# Designing a minibinder against a Methanolobus DUF2240 family protein

The site on this Methanolobus DUF2240 family protein posed a problem of mixed chemistry: a largely helical surface of aliphatic and aromatic side chains, interspersed with charged ones. A binder had to cover the nonpolar groups while accommodating their polar neighbors. All structures and binding effects here were predicted by computation, and none was measured.

Target sequence: MDELMLVAATPFKRNNKKSLSIKDFEFVLSFDMKWMAPDAASKIRDKAIGAHLLKFEGAELIPAFDISKIEIPHGFKPSGSLFQERSIIEDIIAMIVASCGKNTKDTIVMINKKQEELGDLVDIEVAGLLVAREIGCNIDSIYDRVFDKVFRTGEKST

Starting binder sequence: MSKEEKELKKLLKLIEKIIEEVSEISKKHPEFSKEFQEIIFRLTSGMGPEEFFEELEKLFKEYNLQEVIKFFRKEQPFFPISLEEIEEEEKQ

Computed backbone of the complex, before any changes:
């Protein structure tokens, strides 16, 4: 069970809701569960979006997986490594937003669509680089970080 | 749009045309999907179309994807940006 998946599912299961505002999602992770500071909750939100675990429906967040099948172990608490992970997808999104004037939501949609067009056979960071490259962004500063994350771990989600 | 951006879009469109076959073999062979992603990733760093087709064809041969190889061989003059396309862009 992916630790990020468990963390992302918690706000929806705790509130027994299928969608949440950004504020409510982050409030659960920070103040209700006392797992992290509010700015760390925002970073976890972005990581979950980049991992295809969350998506936007309008201004609200919804899970991209069946949360009813998720069991959160008794006493579960996120490990420190979850908070120390670099947010490579966040950097890619910011670079695209700066280059093309699209907002963060539209950029996430573009990247998700690219990944879907490639049969979900590439990780979200690679799809993000493809989008950035197609619109003319300089990706040299982030290329090696994506390589290390995607290929050094060796794992690919289905 | 630059020549490199147009070339990338053409290559990705070709991949989309065969994605169902690539998906099917990827489900059966995790090592195929890793190799496939590595080749796609190298496109982001400026791998040329000729090298891209060579690497994909090598991978497809390893997994007996002969119909895909035939498709790519027919598309090679189309997918490397042709000398005609290069000359047209330079004049514009």
């Amino acid at each position: 069970m992916d630790e990020l998946m468990l963390v992302a599912a918690t706000p929806f299961k705790r509130n027994n809701k299928k969608s949440l505002s950004i504020k409510d999602f982050e409030f659960v992770l920070s103040f209700d569960m006392k797992w992290m500071a509010p700015d760390a909750a925002s970073k976890i939100r972005d990581k979950a979006i980049g991992a295809h675990l969350l998506k936007f429906e309008g201004a609200e967040l919804i899970p991209a997986f069946d949360i009813s099948k998720i069991e959160i172990p008794h006493g579960f608490k996120p490990s420190g490594s979850l908070f120390q992970e670099r947010s490579i997808i966040e950097d890619i999104i910011a670079m695209i937003v700066a280059s093309c004037g699209k907002n963060t939501k539209d950029t996430i949609v573009m990247i998700n669509k690219k990944q879907e067009e490639l049969g979900d056979l590439v990780d979200i960071e690679v799809a993000g680089l493809l989008v950035a490259r197609e619109i003319g962004c300089n990706i040299d500063s982030i290329y090696d970080r994506v390589f290390d994350k995607v290929f050094r771990t060796g794992e690919k989600s289905t | 749009m630059s020549k490199e951006e147009k070339e990338l879009k053409k290559l990705l469109k070709l991949i989309e045309k065969i994605i169902e076959e690539v998906s099917e073999i990827s489900k059966k062979h995790p090592e195929f999907s890793k190799e496939f992603q590595e080749i796609i990733f190298r496109l982001t760093s400026g791998m040329g179309p000729e090298e891209f087709f060579e690497e994909l064809e090598k991978l497809f041969k390893e997994y007996n994807l002969q119909e895909v190889i035939k498709f790519f061989r027919k598309e090679q003059p189309f997918f490397p940006i042709s000398l005609e396309e290069i000359e047209e862009e330079e004049k514009q």

The 92-residue binder met the site with its first two helices. Each variant was built on and compared with the parent, meaning the best design up to that point. All replacements were in the binder.

## Leu8 to Phe, Glu38 to Met, Ile40 to Val and Glu84 to Lys

Leu8, in helix 1, lay against target Arg133 and Glu134. In helix 2, Glu38 touched target Phe151, and Ile40 touched target Val122 and Leu130. Glu84 had no lasting contact. Incorporating the four replacements was predicted to boost affinity, and this variant became the parent.

Phe8 additionally reached target Leu130, Met38 added target Phe147, Val40 kept the same partners, and Lys84 stayed clear. Better nonpolar coverage probably outweighed a lost hydrogen bond from binder Glu5, although no replacement was isolated.

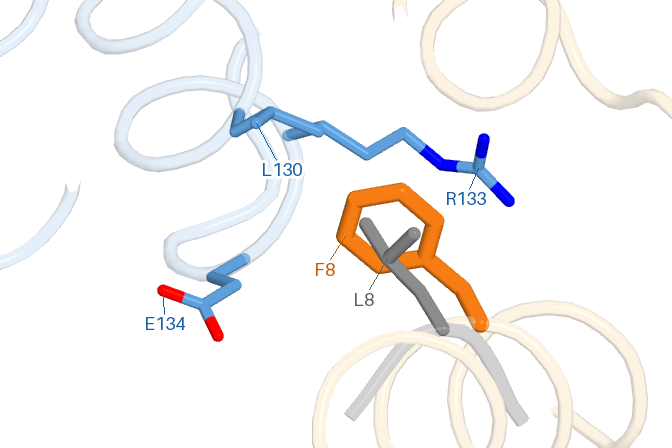
Leu8 to Phe beside target Leu130, Arg133 and Glu134, with the old side chain gray, the new one orange and target residues blue. Only one of the repeated predictions is pictured each time, with dashes for its possible hydrogen bonds; some don't hold up in repeat predictions, and the text doesn't count them.

## Phe8 to Tyr, Gln37 to Ser, Phe41 to Met and Arg42 to Leu

Phe8 covered target Leu130, Arg133 and Glu134. Gln37 lay on target Val122, Asp123, Val126 and Phe151, hydrogen-bonding to the Asp123 backbone. Phe41 sat among target Val126, Leu129, Tyr143, Val146, Phe147 and Phe151, while Arg42 grazed target Tyr143. All told, the variant was predicted to bind far more weakly.

Tyr8 retained only Arg133, and Ser37 lost Val126 while adding a hydrogen bond to Asp123. Leu42 stayed peripheral. Met41 kept its neighbors but may have filled the aromatic pocket less well.

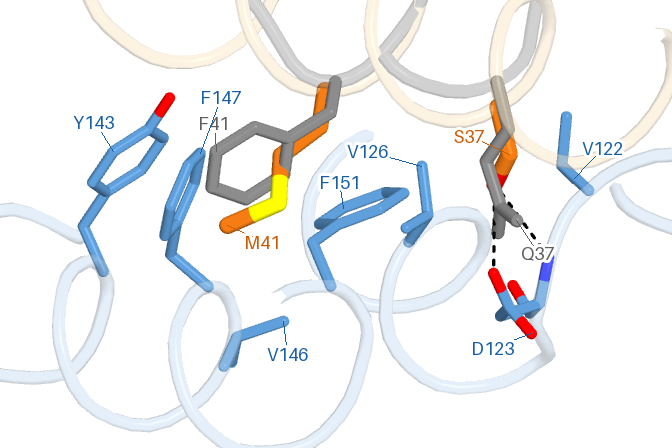
Phe41 to Met and Gln37 to Ser, with target Asp123, Val126, Tyr143, Phe147 and Phe151.

## Ile15 to Phe, Val22 to Phe, Arg42 to Met and Gly46 to Trp

In helix 1, Ile15 touched target Leu118 and Val22 touched target Leu121. Arg42 and the loop residue Gly46 skimmed target Tyr143 and Arg133, respectively. One would expect this variant to bind much more weakly than the parent.

No reliable binding arrangement emerged. The added rings may have crowded the interface, but the cause remained uncertain.

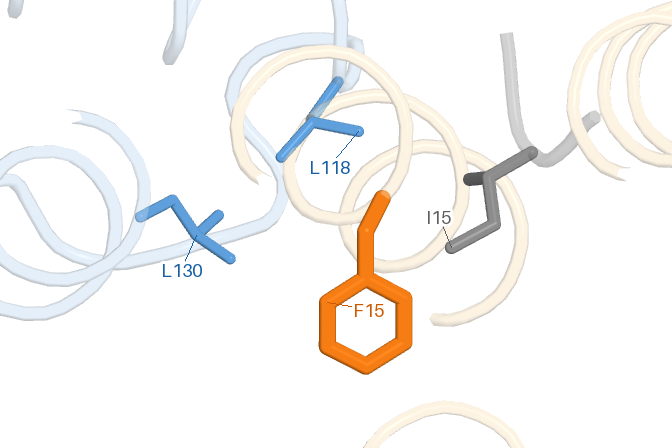
Ile15 to Phe near target Leu118 and Leu130, with the variant overlaid on the parent's pose.

## Phe8 to Tyr and Lys9 to Gln

Both old residues touched target Glu134, and Phe8 also met target Leu130 and Arg133. The pair of replacements was predicted to reduce affinity.

Tyr8 hydrogen-bonded to Glu134, but Gln9 hardly reached it. Binder Ile15 and Val40 also lost target Leu118 and Leu130, respectively. Losing that packing, or the positive charge near Glu134, may have cost more than the new bond returned.

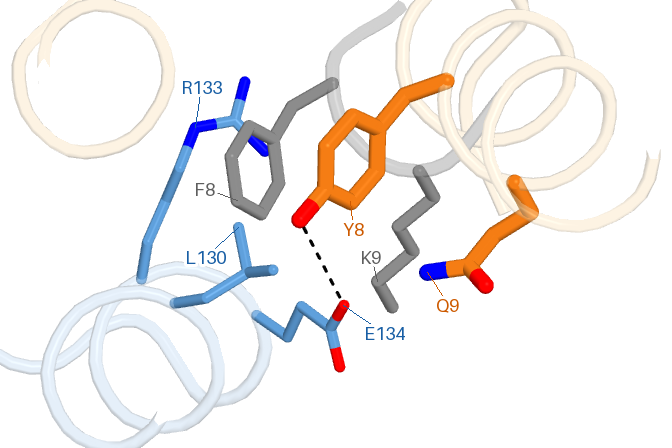
Phe8 to Tyr and Lys9 to Gln, with target Leu130, Arg133 and Glu134.

## Glu16 to Arg and Val22 to Tyr

Glu16, in helix 1, rested against the like-charged target Glu117, and Val22 against target Leu121. Overall, the modelled variant bound far more weakly.

Both contacts persisted. Arg16 removed the like-charge pairing without forming a salt bridge. The bulk of Tyr22 was a plausible liability, though the two effects were not separated.

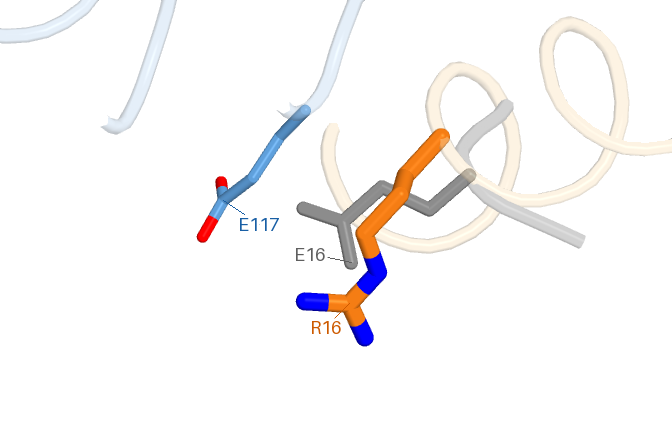
Glu16 to Arg beside target Glu117.

## Glu16 to Gln and Arg42 to Pro

Glu16 faced target Glu117, while Arg42 only brushed target Tyr143. Compared with the parent, this variant was expected to bind much less tightly.

The new residues made similar contacts, which left the result unexplained. Proline lacks a backbone amide hydrogen and may have distorted helix 2 next to Phe41, masking any benefit from neutralizing position 16.

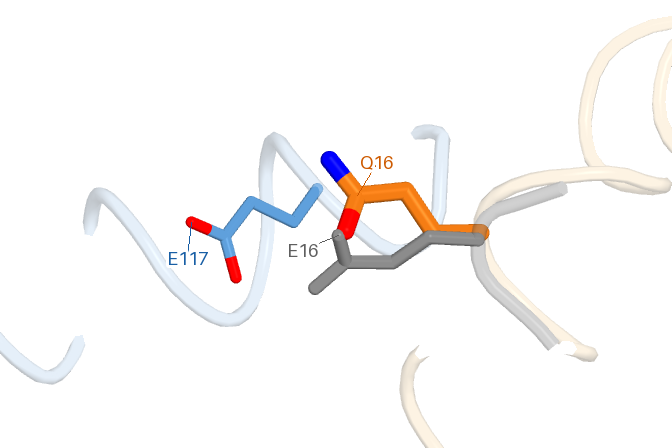
Glu16 to Gln beside target Glu117.

## Ser23 to Leu

Ser23, in helix 1, made only glancing contact with target Leu121. Incorporating leucine left predicted affinity about the same, and the parent was retained.

Leu23 settled against target Gly119 and Leu121. Extra packing at this edge of the site apparently added little.

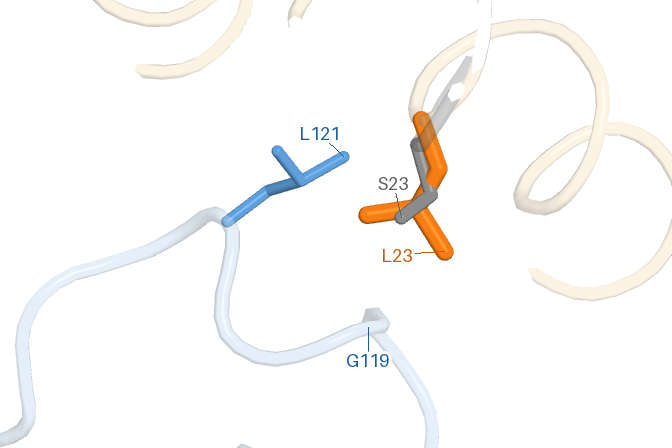
Ser23 to Leu near target Gly119 and Leu121.

## Val22 to Trp

Val22 rested on Leu121 in a target loop. All told, the tryptophan variant was predicted to bind far more weakly.

Trp22 found no stable contact, and binder Ser26 met Leu121 instead. The indole was probably too large for the space, consistent with the earlier variants containing Phe22 or Tyr22.

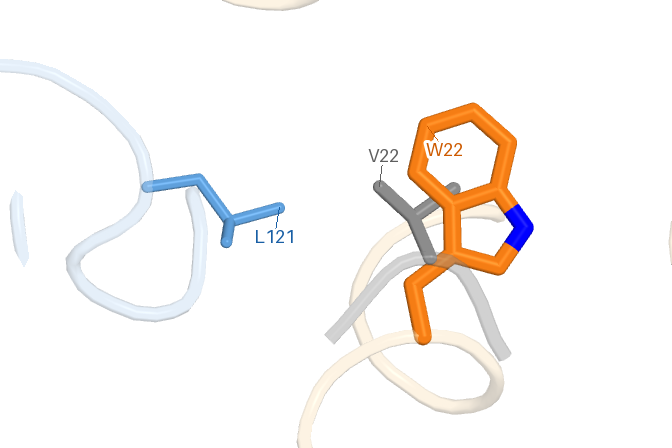
Val22 to Trp near target Leu121.

## Glu16 to Ile

Glu16 held its carboxylate close to that of target Glu117. One would expect the isoleucine variant to bind more tightly, and it became the parent.

Ile16 still lay against Glu117, presumably using its aliphatic portion without charge repulsion. The gain came despite lost contacts from binder Lys9, Ile15 and Phe41 to target Glu134, Leu118 and Val126, respectively. It also suggested that the companion replacements had burdened the Arg16 and Gln16 variants.

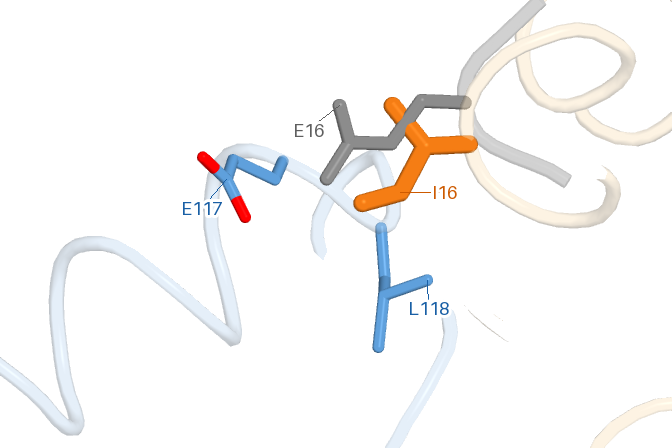
Glu16 to Ile, with target Glu117 and Leu118.

## Phe41 to Trp and Leu43 to Phe

Phe41 occupied the pocket of target Leu129, Tyr143, Val146, Phe147 and Phe151. Leu43 hydrogen-bonded through its backbone to target Arg133. Together, the replacements lowered predicted affinity.

Trp41 bonded to the Tyr143 backbone but lost Leu129 and Val146, suggesting a shallower fit. Phe43 kept its hydrogen bond and reached target Leu130, which binder Phe8 no longer touched.

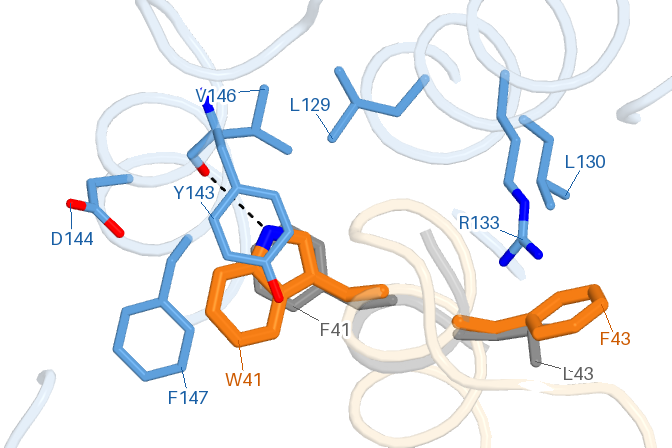
Phe41 to Trp and Leu43 to Phe, with target Leu129, Leu130, Arg133, Tyr143, Val146 and Phe147.

## Phe8 to Tyr and Met38 to Val

Phe8 lay across target Leu130, Arg133 and Glu134, and Met38 spanned target Phe147 and Phe151. On balance, the variant was computed to bind more weakly.

Tyr8 added a hydrogen bond to the Leu130 backbone, while the shorter Val38 lost Phe147. Reduced aromatic coverage or the cost of desolvating a hydroxyl could have been responsible. Tyr8 had again accompanied a setback, though never alone.

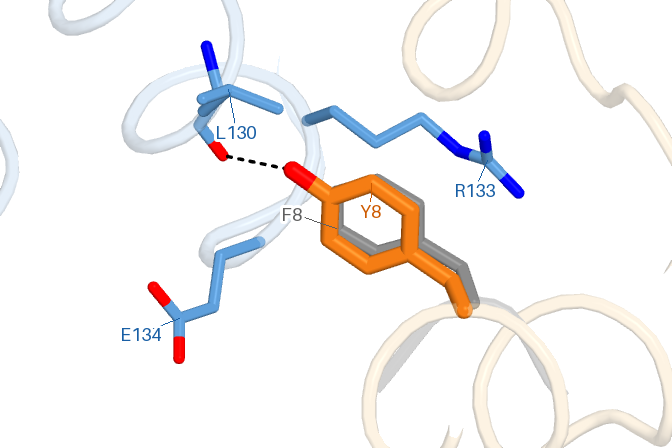
Phe8 to Tyr beside target Leu130, Arg133 and Glu134.

## Glu5 to Asp

Glu5, near the start of helix 1, scarcely touched target Arg133. The aspartate variant was expected to bind about as tightly as the parent and was not kept.

Asp5 formed a salt bridge with Arg133, and binder Lys9 regained target Glu134. Competition from water probably limited the value of this ion pair.

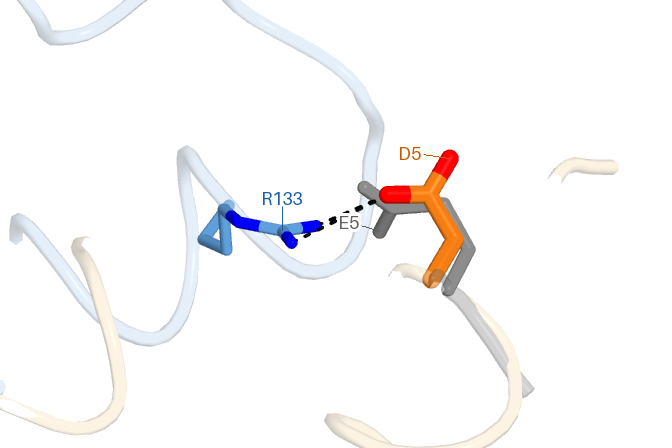
Glu5 to Asp near target Arg133.

## Leu43 to Met

Leu43 engaged target Arg133 through its backbone. Incorporating methionine made little difference to predicted affinity, so the parent stood.

Met43 lacked that hydrogen bond and only brushed target Leu130 and Arg133, suggesting that this position contributed little.

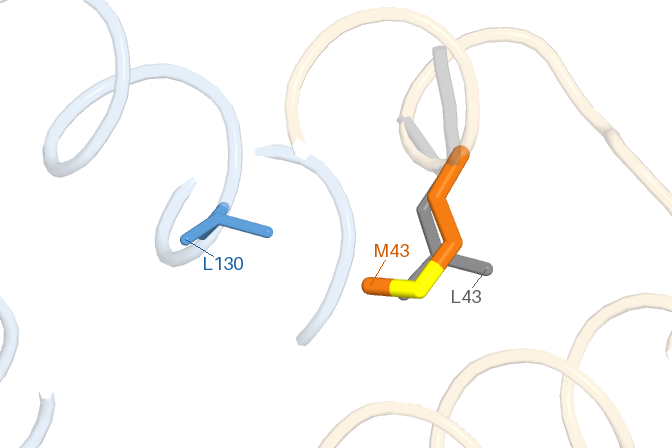
Leu43 to Met near target Leu130.

## Glu5 to Gln, Glu21 to Arg, Val22 to Ile and Gln37 to Tyr

Glu5 grazed target Arg133, Glu21 had no regular partner, and Val22 touched target Leu121. Gln37 bonded to the target Asp123 backbone amid Val122, Val126 and Phe151. All told, predicted binding was far weaker.

The complex could not be modelled with confidence. Tyr37 may have been too bulky to take over the amide's role, but the other replacements could also have contributed.

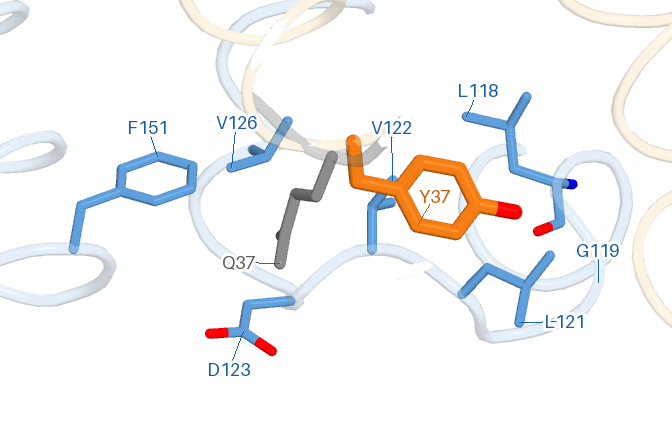
Gln37 to Tyr near target Val122, Asp123, Val126 and Phe151, with the variant superimposed on the parent's pose.

## Lys34 to Gly, Val40 to Ala, Phe41 to Asn and Arg42 to Leu

Lys34 bonded to the target Val150 backbone and touched target Phe151. Val40 covered target Val122 and Leu130, Phe41 filled the aromatic pocket, and Arg42 skimmed target Tyr143. One would expect this variant to bind far more weakly than the parent.

No dependable pose was found. The replacements stripped nonpolar bulk from the contact face of helix 2, and polar Asn41 probably suited the pocket poorly.

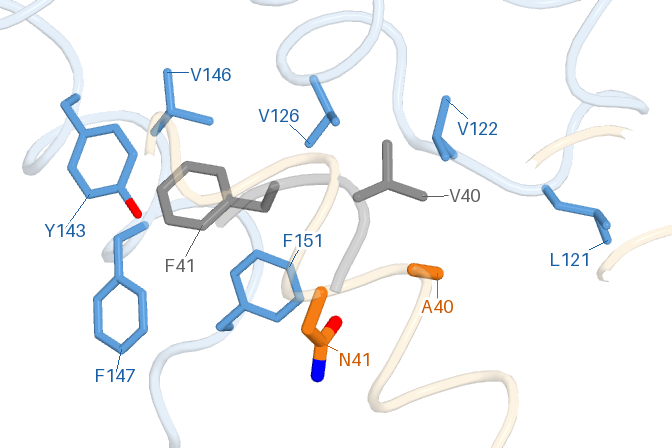
Phe41 to Asn and Val40 to Ala near target Val122, Tyr143, Phe147 and Phe151, overlaid on the parent's pose.

## Ile19 to Gly and Leu43 to Phe

Ile19, in helix 1, bridged target Leu118 and Leu121, while the Leu43 backbone bonded to target Arg133. These replacements were predicted to reduce affinity sharply.

Gly19 hardly touched either leucine, and binder Val22 lost Leu121. Phe43 exchanged the hydrogen bond for contact with target Leu130. Glycine likely left a gap and loosened the helix.

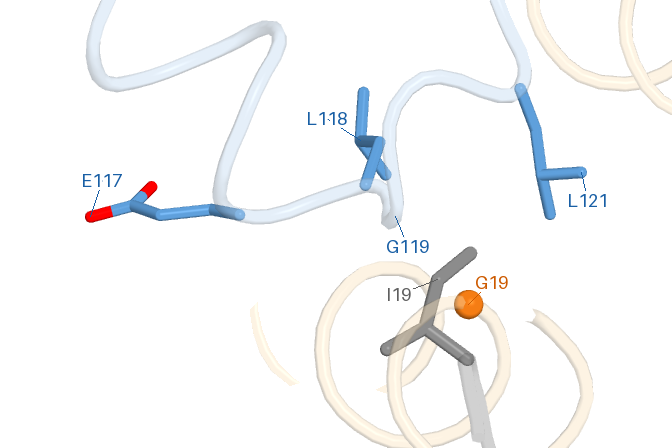
Ile19 to Gly, with target Glu117, Leu118, Gly119 and Leu121.

## Ser45 to Gly and Phe72 to Leu

Ser45, at the end of helix 2, lay against target Tyr143. Phe72, in helix 4, had no persistent target contact. Overall, the variant was predicted to bind more strongly, and it became the parent.

Gly45 only grazed target Arg133 and Tyr143, and Leu72 stayed off the interface. Binder Lys9 and Phe36 gained target Glu134 and Leu121, respectively. The helices may have seated better, but local contacts did not explain the gain, and neither replacement could be credited alone.

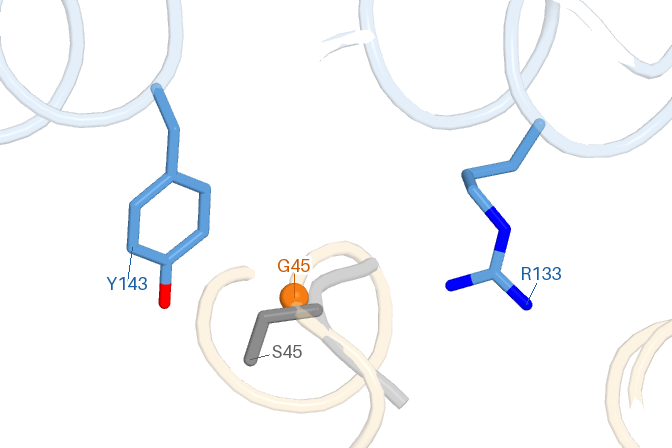
Ser45 to Gly near target Arg133 and Tyr143.

## Ile19 to Ala

Ile19 contacted both target Leu118 and Leu121. The alanine variant was expected to bind more weakly than the parent.

Ala19 reached only Leu118, and binder Val22 again lost Leu121. Since alanine favors helices, missing side-chain volume was the likely cause, as the Gly19 variant had also suggested.

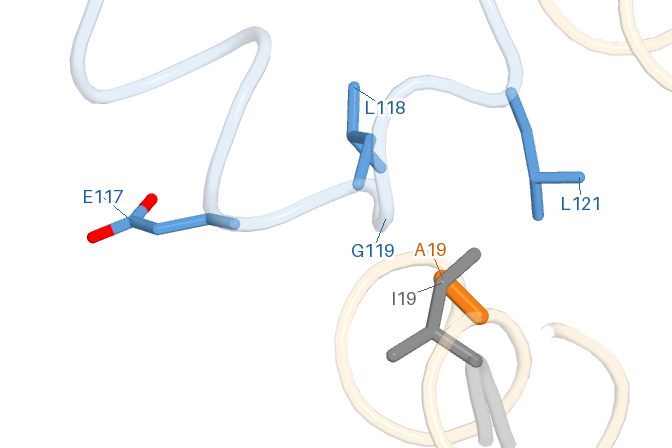
Ile19 to Ala, with target Glu117, Leu118, Gly119 and Leu121.

## The resulting design

The best design carried Leu8 to Phe, Glu16 to Ile, Glu38 to Met, Ile40 to Val, Ser45 to Gly, Phe72 to Leu and Glu84 to Lys. It had a confidently modelled interface and was predicted to bind far better than the starting binder.

Final binder sequence: MSKEEKEFKKLLKLIIKIIEEVSEISKKHPEFSKEFQMIVFRLTGGMGPEEFFEELEKLFKEYNLQEVIKFLRKEQPFFPISLKEIEEEEKQ

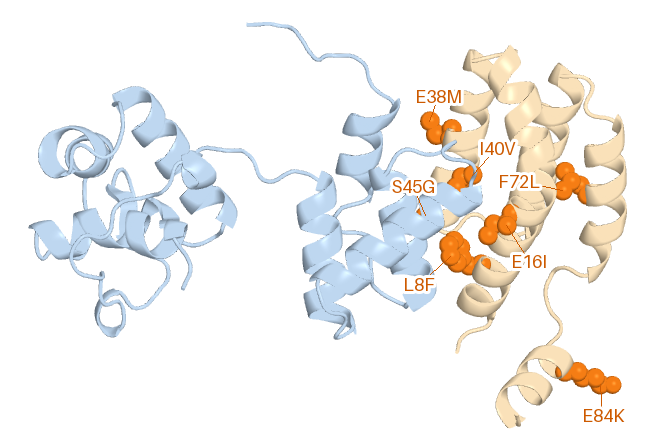
The final complex, with the target pale blue, the binder pale orange and side chains differing from the start shown as orange spheres.

## What the predictions favored

On helix 1, the predictions favored closely fitting nonpolar side chains: isoleucine at 16 against target Glu117, isoleucine at 19 across target Leu118 and Leu121, and a compact valine at 22. Phe8, Leu12 and Ile15 completed that face.

On helix 2, the best design placed Phe41 in the target's aromatic pocket, Met38 across target Phe147 and Phe151, and Val40 and Thr44 against target Leu130, with Gln37 bonded to the target Asp123 backbone. Evidence for these preferences came from combined replacements or modelled contacts alone.

The clearest things to avoid were an acid at 16, a small residue at 19 and a large ring at 22. Tyrosine at 8, proline within helix 2 and substitutes for Gln37 or Phe41 were also suspect. An added salt bridge or extra packing at the rim brought little predicted benefit.